Student: The target is a SPOR domain-containing protein from Clostridia, possibly just one domain of it: MADNPSWKVIHMARSEKLAQSIMSALESEGFLVRLKQVYRTVSSEENYYEIMVPSAEATEAQQLLIEKNLLL

The starting design is a 78-residue minibinder: MSAEELLKAISELTKLIREVFRAKRRGGKVDGEDYGEMFKIWENIKRSALDIPDIDDFDLKEVDESFNRIIKKLKKLN

Where do they meet?

Tutor: Binder helices 1 and 3 lie across the target's G30, F31 and L32. Around these are the target's acidic E27, E29, E57 and E60, along with W7, R34 and P54. All structures and binding effects here come from computation, not experiment.

Student: What does M1S+L7M do to the binder? M1 has no steady contact, and L7 rests on target S6.

Tutor: It is expected to help, and becomes the running best. M7 reaches target W7 and P54 as well as S6, and binder F58 gains contact with W7. Methionine's flexible reach may be the reason, though M1S is not tested separately.

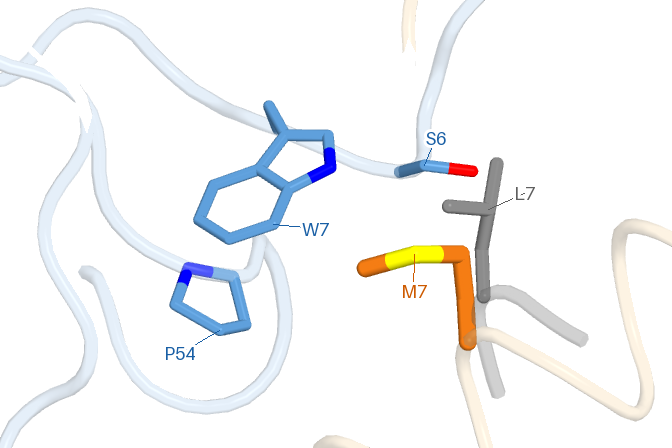
L7M beside target S6, W7 and P54, with the old side chain gray, the new one orange and target residues blue. Dashes in these pictures mark polar contacts in a single prediction; the text counts only contacts that most of the models share.

Student: On that design, what about S66K+F67M+K73T? S66 hydrogen-bonds to target E27 and the V33 backbone, F67 grazes L32, and K73 bonds to S24 and lies against E27 and S28.

Tutor: This variant is expected to be a much weaker binder. K66 keeps the backbone bond but loses E27, M67 still grazes L32, and T73 has no steady contact. Releasing the target's E27 helix at two points probably contributes.

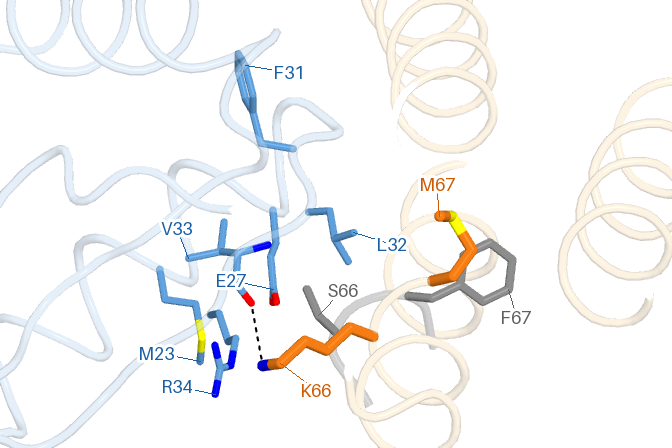
S66K and F67M near target E27, L32 and V33.

Student: And T14H+R25L+D59N? T14 bonds to the target's G30 backbone and touches E57, R25 bonds to the S28 backbone and pairs with E29, and D59 brushes R34.

Tutor: It is far less likely to bind, by the model. H14 adds contacts with target F31 and E57, but L25 loses both polar links and binder R18 loses its salt bridge to E57. The bulkier histidine may disturb its neighbors, though no mutation is isolated.

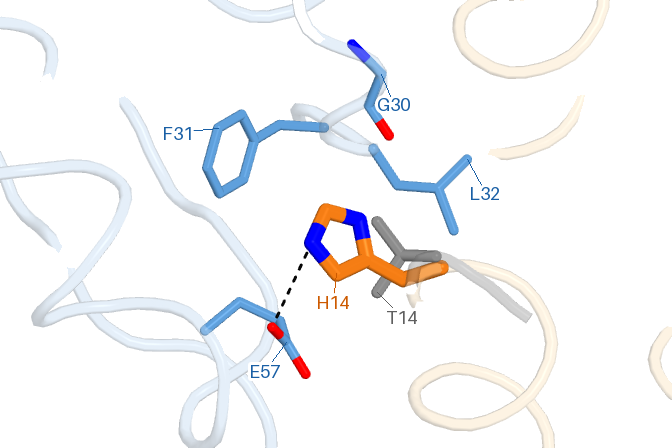
T14H among target G30, F31, L32 and E57.

Student: How does F21I+R22K+K76A fare? F21 covers target S28, E29 and G30, while R22 and K76 have no steady partner in the running best.

Tutor: It is expected to be a stronger binder and becomes the running best, with M1S+L7M retained. I21 touches only target E29, but binder R18 now bonds to E29's backbone and side chain, giving up E57, and binder S11 bonds to E57. Removing the ring may let R18 settle, although the other mutations could contribute.

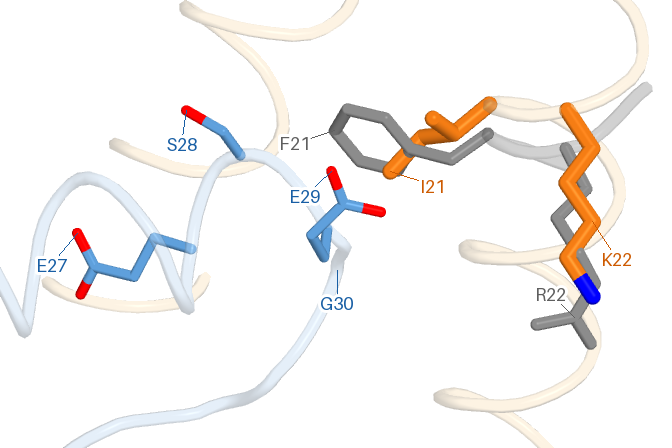
F21I and R22K near target S28, E29 and G30.

Student: From there, what about I21M+R25Y+R69F? I21 and R25 contact target E29, R25 also bonds to S28, and R69 lies on M23 and pairs with E27.

Tutor: The model makes it far less likely to bind and gives no reliable placement. Losing two positive charges that face glutamates is a plausible cause.

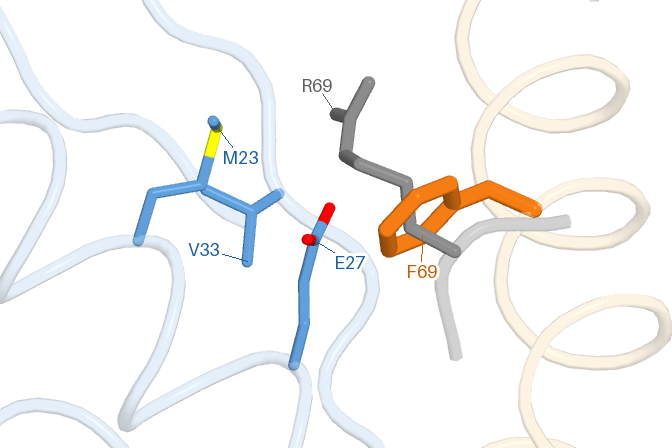
R69F with target M23, E27 and V33.

Student: What of S11T+D59E? S11 bonds to target E57, and D59 only skims R34.

Tutor: Little change is expected, so the running best stays. T11 loses its bond, but binder T14 forms one to E57, perhaps compensating. The longer E59 rests against R34.

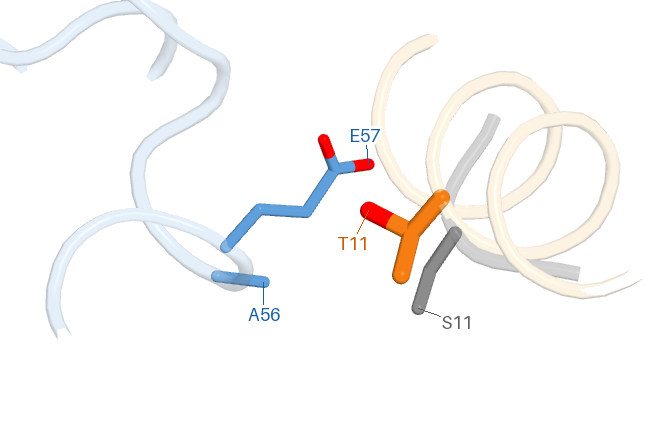
S11T beside target A56 and E57.

Student: Suppose S11T, at that same E57 contact, comes as E4K+S11T. E4 has no steady partner.

Tutor: It is about as likely to bind, by the model. K4 finds no partner either, and binder T14 again takes over the bond to target E57, suggesting that serine is replaceable at position 11.

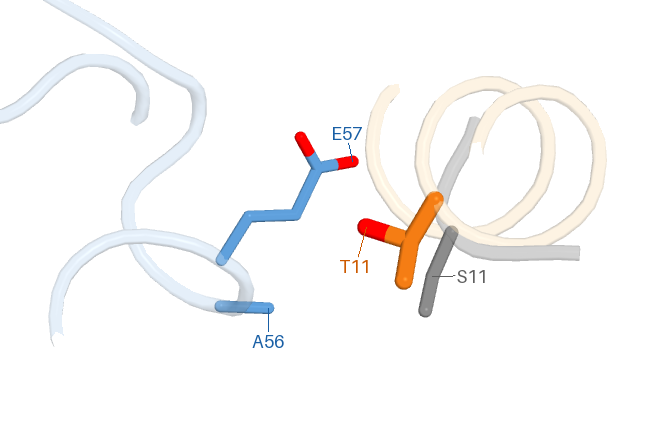
S11T with target A56 and E57.

Student: And V63E+R69E? V63 sits among target W7, L32 and R34, and R69 pairs with E27.

Tutor: These are expected to hurt badly, and no dependable pose emerges. E63 would put a charge against nonpolar W7 and L32, while E69 would face a like charge. Either could be responsible.

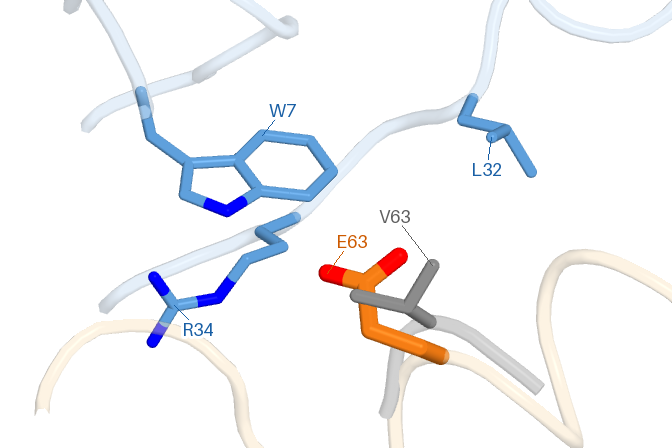
V63E near target W7, L32 and R34, with the variant laid onto the earlier design's pose.

Student: What happens with D59E+I70V? D59 brushes target R34, and I70 contacts E27, G30 and L32.

Tutor: The pair is expected to make little difference. E59 gains a salt bridge to R34 and a hydrogen bond to target W7. The shorter V70 loses L32, which binder F67 now covers. Added contacts need not improve a prediction.

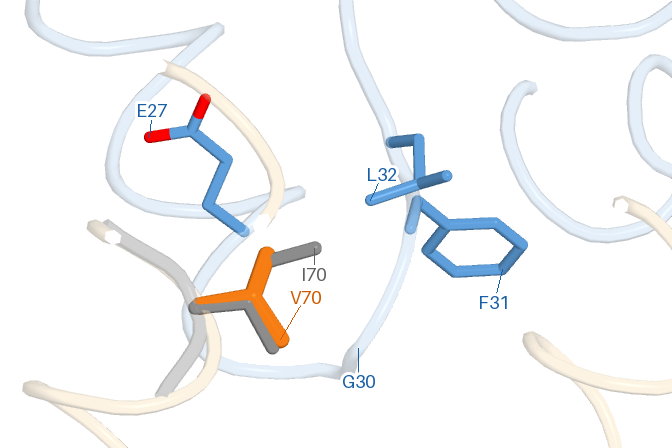
I70V beside target E27, G30, F31 and L32.

Student: What about S66R+I70V? S66 bonds to target E27 and the V33 backbone, and I70 is again the residue over G30 and L32.

Tutor: A weaker binder is expected. R66 forms a salt bridge with E27 but loses the backbone bond. Since I70V was tolerated alongside D59E, S66R is the likelier cause: a small hydroxyl seems to fit here better than a long charged chain.

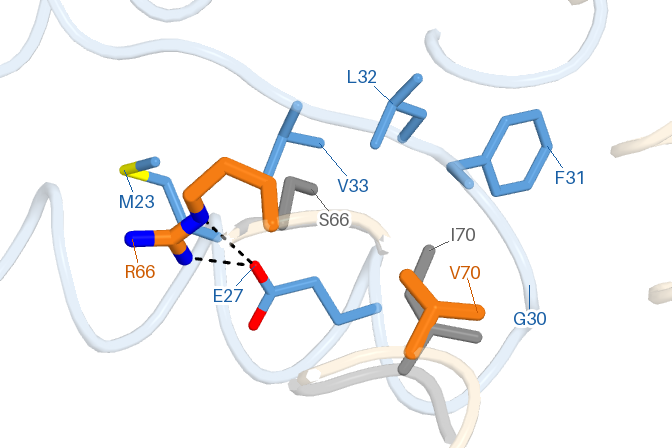
S66R and I70V near target E27, G30, L32 and V33.

Student: And R18A+E62H? R18 pairs with target E29 and E60, bonds to the E29 backbone and lies over G30 and F31. E62 pairs with R34 and bonds to the L35 backbone.

Tutor: This variant is less likely to bind, by the model. A18 only grazes E29 and G30. H62 touches target W7 and bonds to R34, but without the salt bridge or backbone bond. Both mutations remove charge pairs, which probably accounts for the decline.

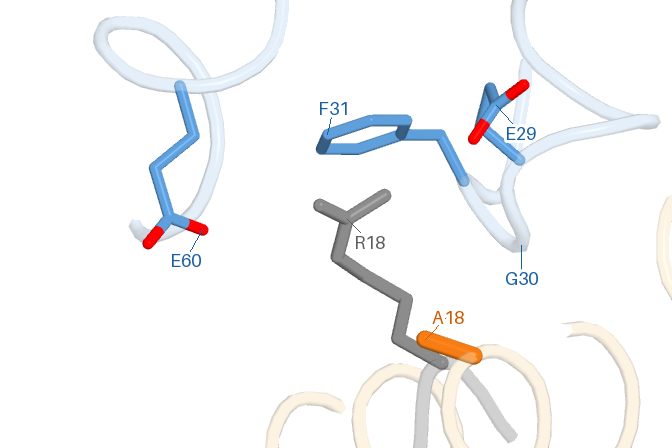
R18A with target E29, G30, F31 and E60.

Student: How about M7Q+R18W+S66Y? M7 touches target S6 and P54, R18 spans E29 and E60, and S66 links E27 and V33.

Tutor: It is expected to be a far weaker binder, with no trustworthy pose. Large rings may crowd sites where polar side chains had made hydrogen bonds, and glutamine's part is unknown.

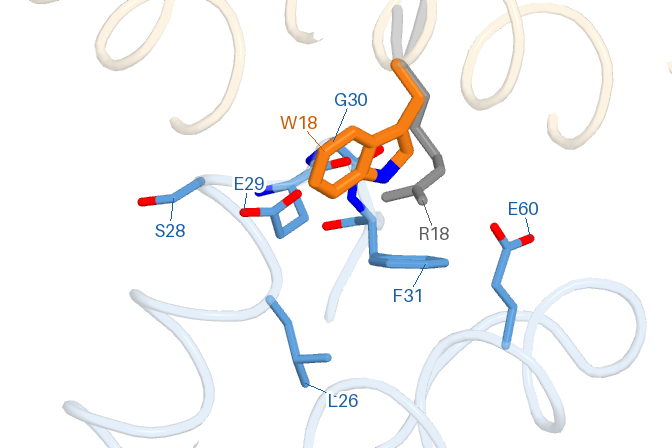
R18W near target E29, G30, F31 and E60, with the variant laid onto the earlier design's pose.

Student: What does S11H+R25D do? S11 bonds to target E57, and R25 holds the S28 backbone and E29.

Tutor: It is expected neither to help nor to hurt appreciably. H11 keeps the E57 bond and rests on target A56, while D25 has no steady contact. Unless histidine offsets the loss, R25 matters less than its contacts suggest, which points to the other mutations in earlier variants that replaced it.

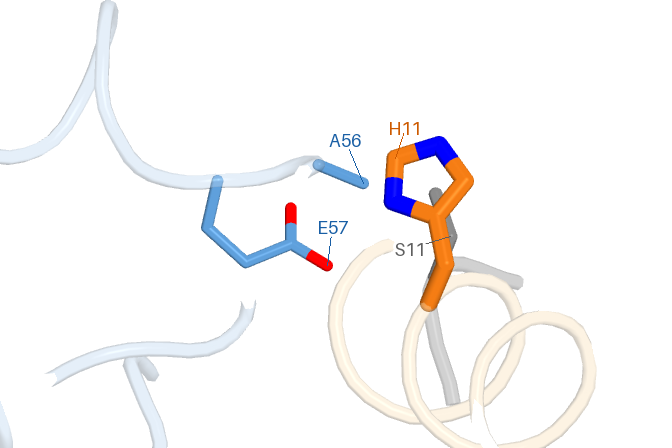
S11H against target A56 and E57.

Student: And R18L+R25K+K73R? R18 pairs with target E29 and E60, R25 with E29, and K73 contacts S24, E27 and S28.

Tutor: The combination is expected to hurt greatly. L18 still lies on target G30 and F31 but makes no polar links. K25 keeps its salt bridge, and R73 bonds to S24 and S28 while leaving E27. The lost charge at 18 is my main suspect.

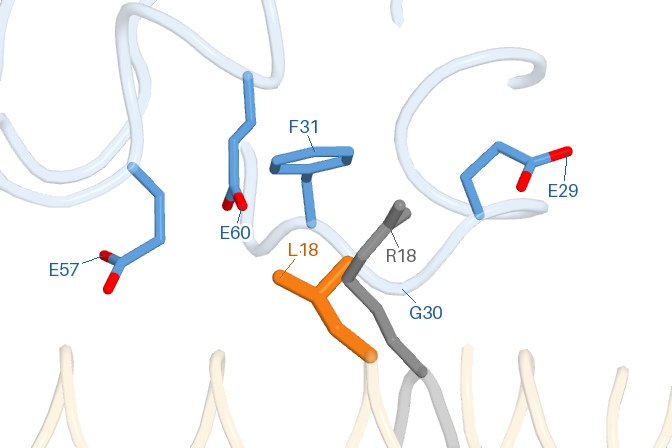
R18L among target E29, G30, F31, E57 and E60.

Student: What about E62N+F67E? E62 holds target R34 and the L35 backbone, and F67 lightly touches L32.

Tutor: Binding is much less likely, by the model. N62 merely rests on R34, and binder R18 shifts from target E29 to E57. E67 still skims L32, but a charge replacing phenylalanine might also unsettle the binder's own packing.

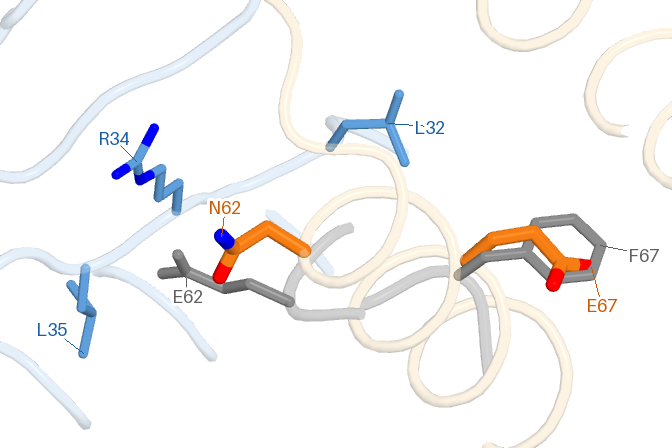
E62N and F67E near target L32, R34 and L35.

Student: How does I10Y+T14K+R69Y fare? I10 rests on target P54, T14 on E57, and R69 on M23 and E27.

Tutor: A much weaker binder is expected, in a different pose. Y10 grazes target A56, K14 pairs with E60, and Y69 lands on P5, W7 and L32. The larger residues on helix 1 and the lost E27 pairing may together disfavor the earlier arrangement.

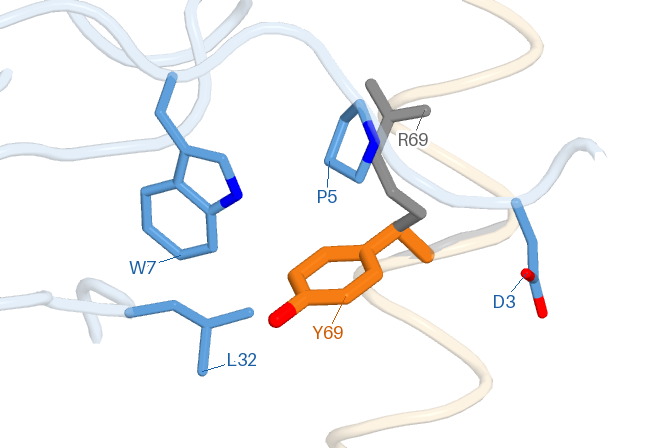
R69Y near target P5, W7 and L32, with the old binder laid onto the new pose.

Student: And R18H+V63I+R69M? R18 pairs with target E29 and E60, V63 contacts W7, L32 and R34, and R69 pairs with E27.

Tutor: These are expected to hurt severely. H18 keeps the E29 backbone bond, I63 loses R34, and M69 still touches E27. Both arginines' salt bridges are gone, suggesting that contact without charge is not enough.

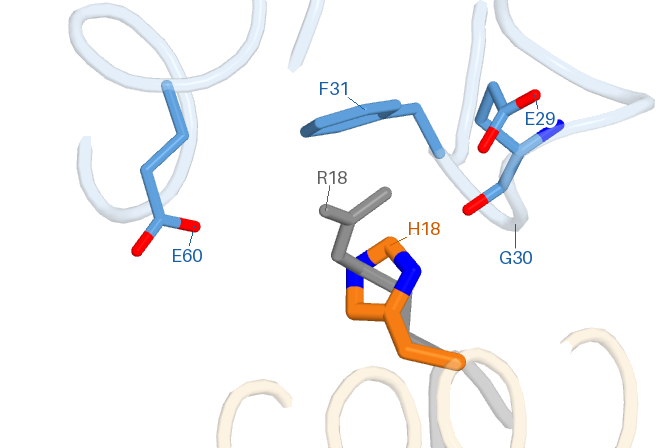
R18H beside target E29, G30, F31 and E60.

Student: Which design comes out best overall?

Tutor: The one carrying M1S+L7M+F21I+R22K+K76A. It is expected to be a stronger binder than the start, and its interface is confidently predicted: SSAEELMKAISELTKLIREVIKAKRRGGKVDGEDYGEMFKIWENIKRSALDIPDIDDFDLKEVDESFNRIIKKLKALN

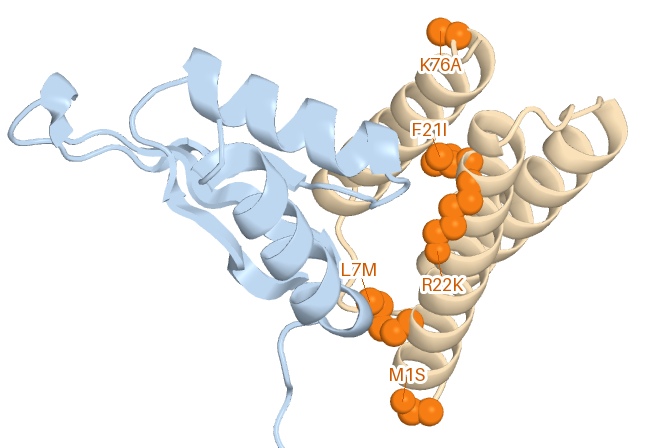
The final complex, with the target pale blue, the binder pale orange and side chains that differ from the start as orange spheres.

Student: So what does this target want from a binder?

Tutor: The predictions favor matched charges around a compact nonpolar center. On the binder, that means R18 spanning target E29 and E60, R69 facing E27, and E62 facing R34. They also favor a small hydroxyl at 66 for E27 and the V33 backbone, a modest residue such as threonine at 14, and lysine at 73 along the S24 helix.

For packing, they favor V63 against target W7 and L32, isoleucine or valine at 70, and phenylalanine kept at 67. M7 and I21 belong to the improved variants, while binder positions 4, 11, 25 and 59 look more forgiving.

The changes to avoid are removing the charge at 18, 62 or 69, adding bulk at 14 or 66, and putting acids at 63 or 67. Every variant changes several residues, so these predicted preferences are firmer as a pattern than at any single position.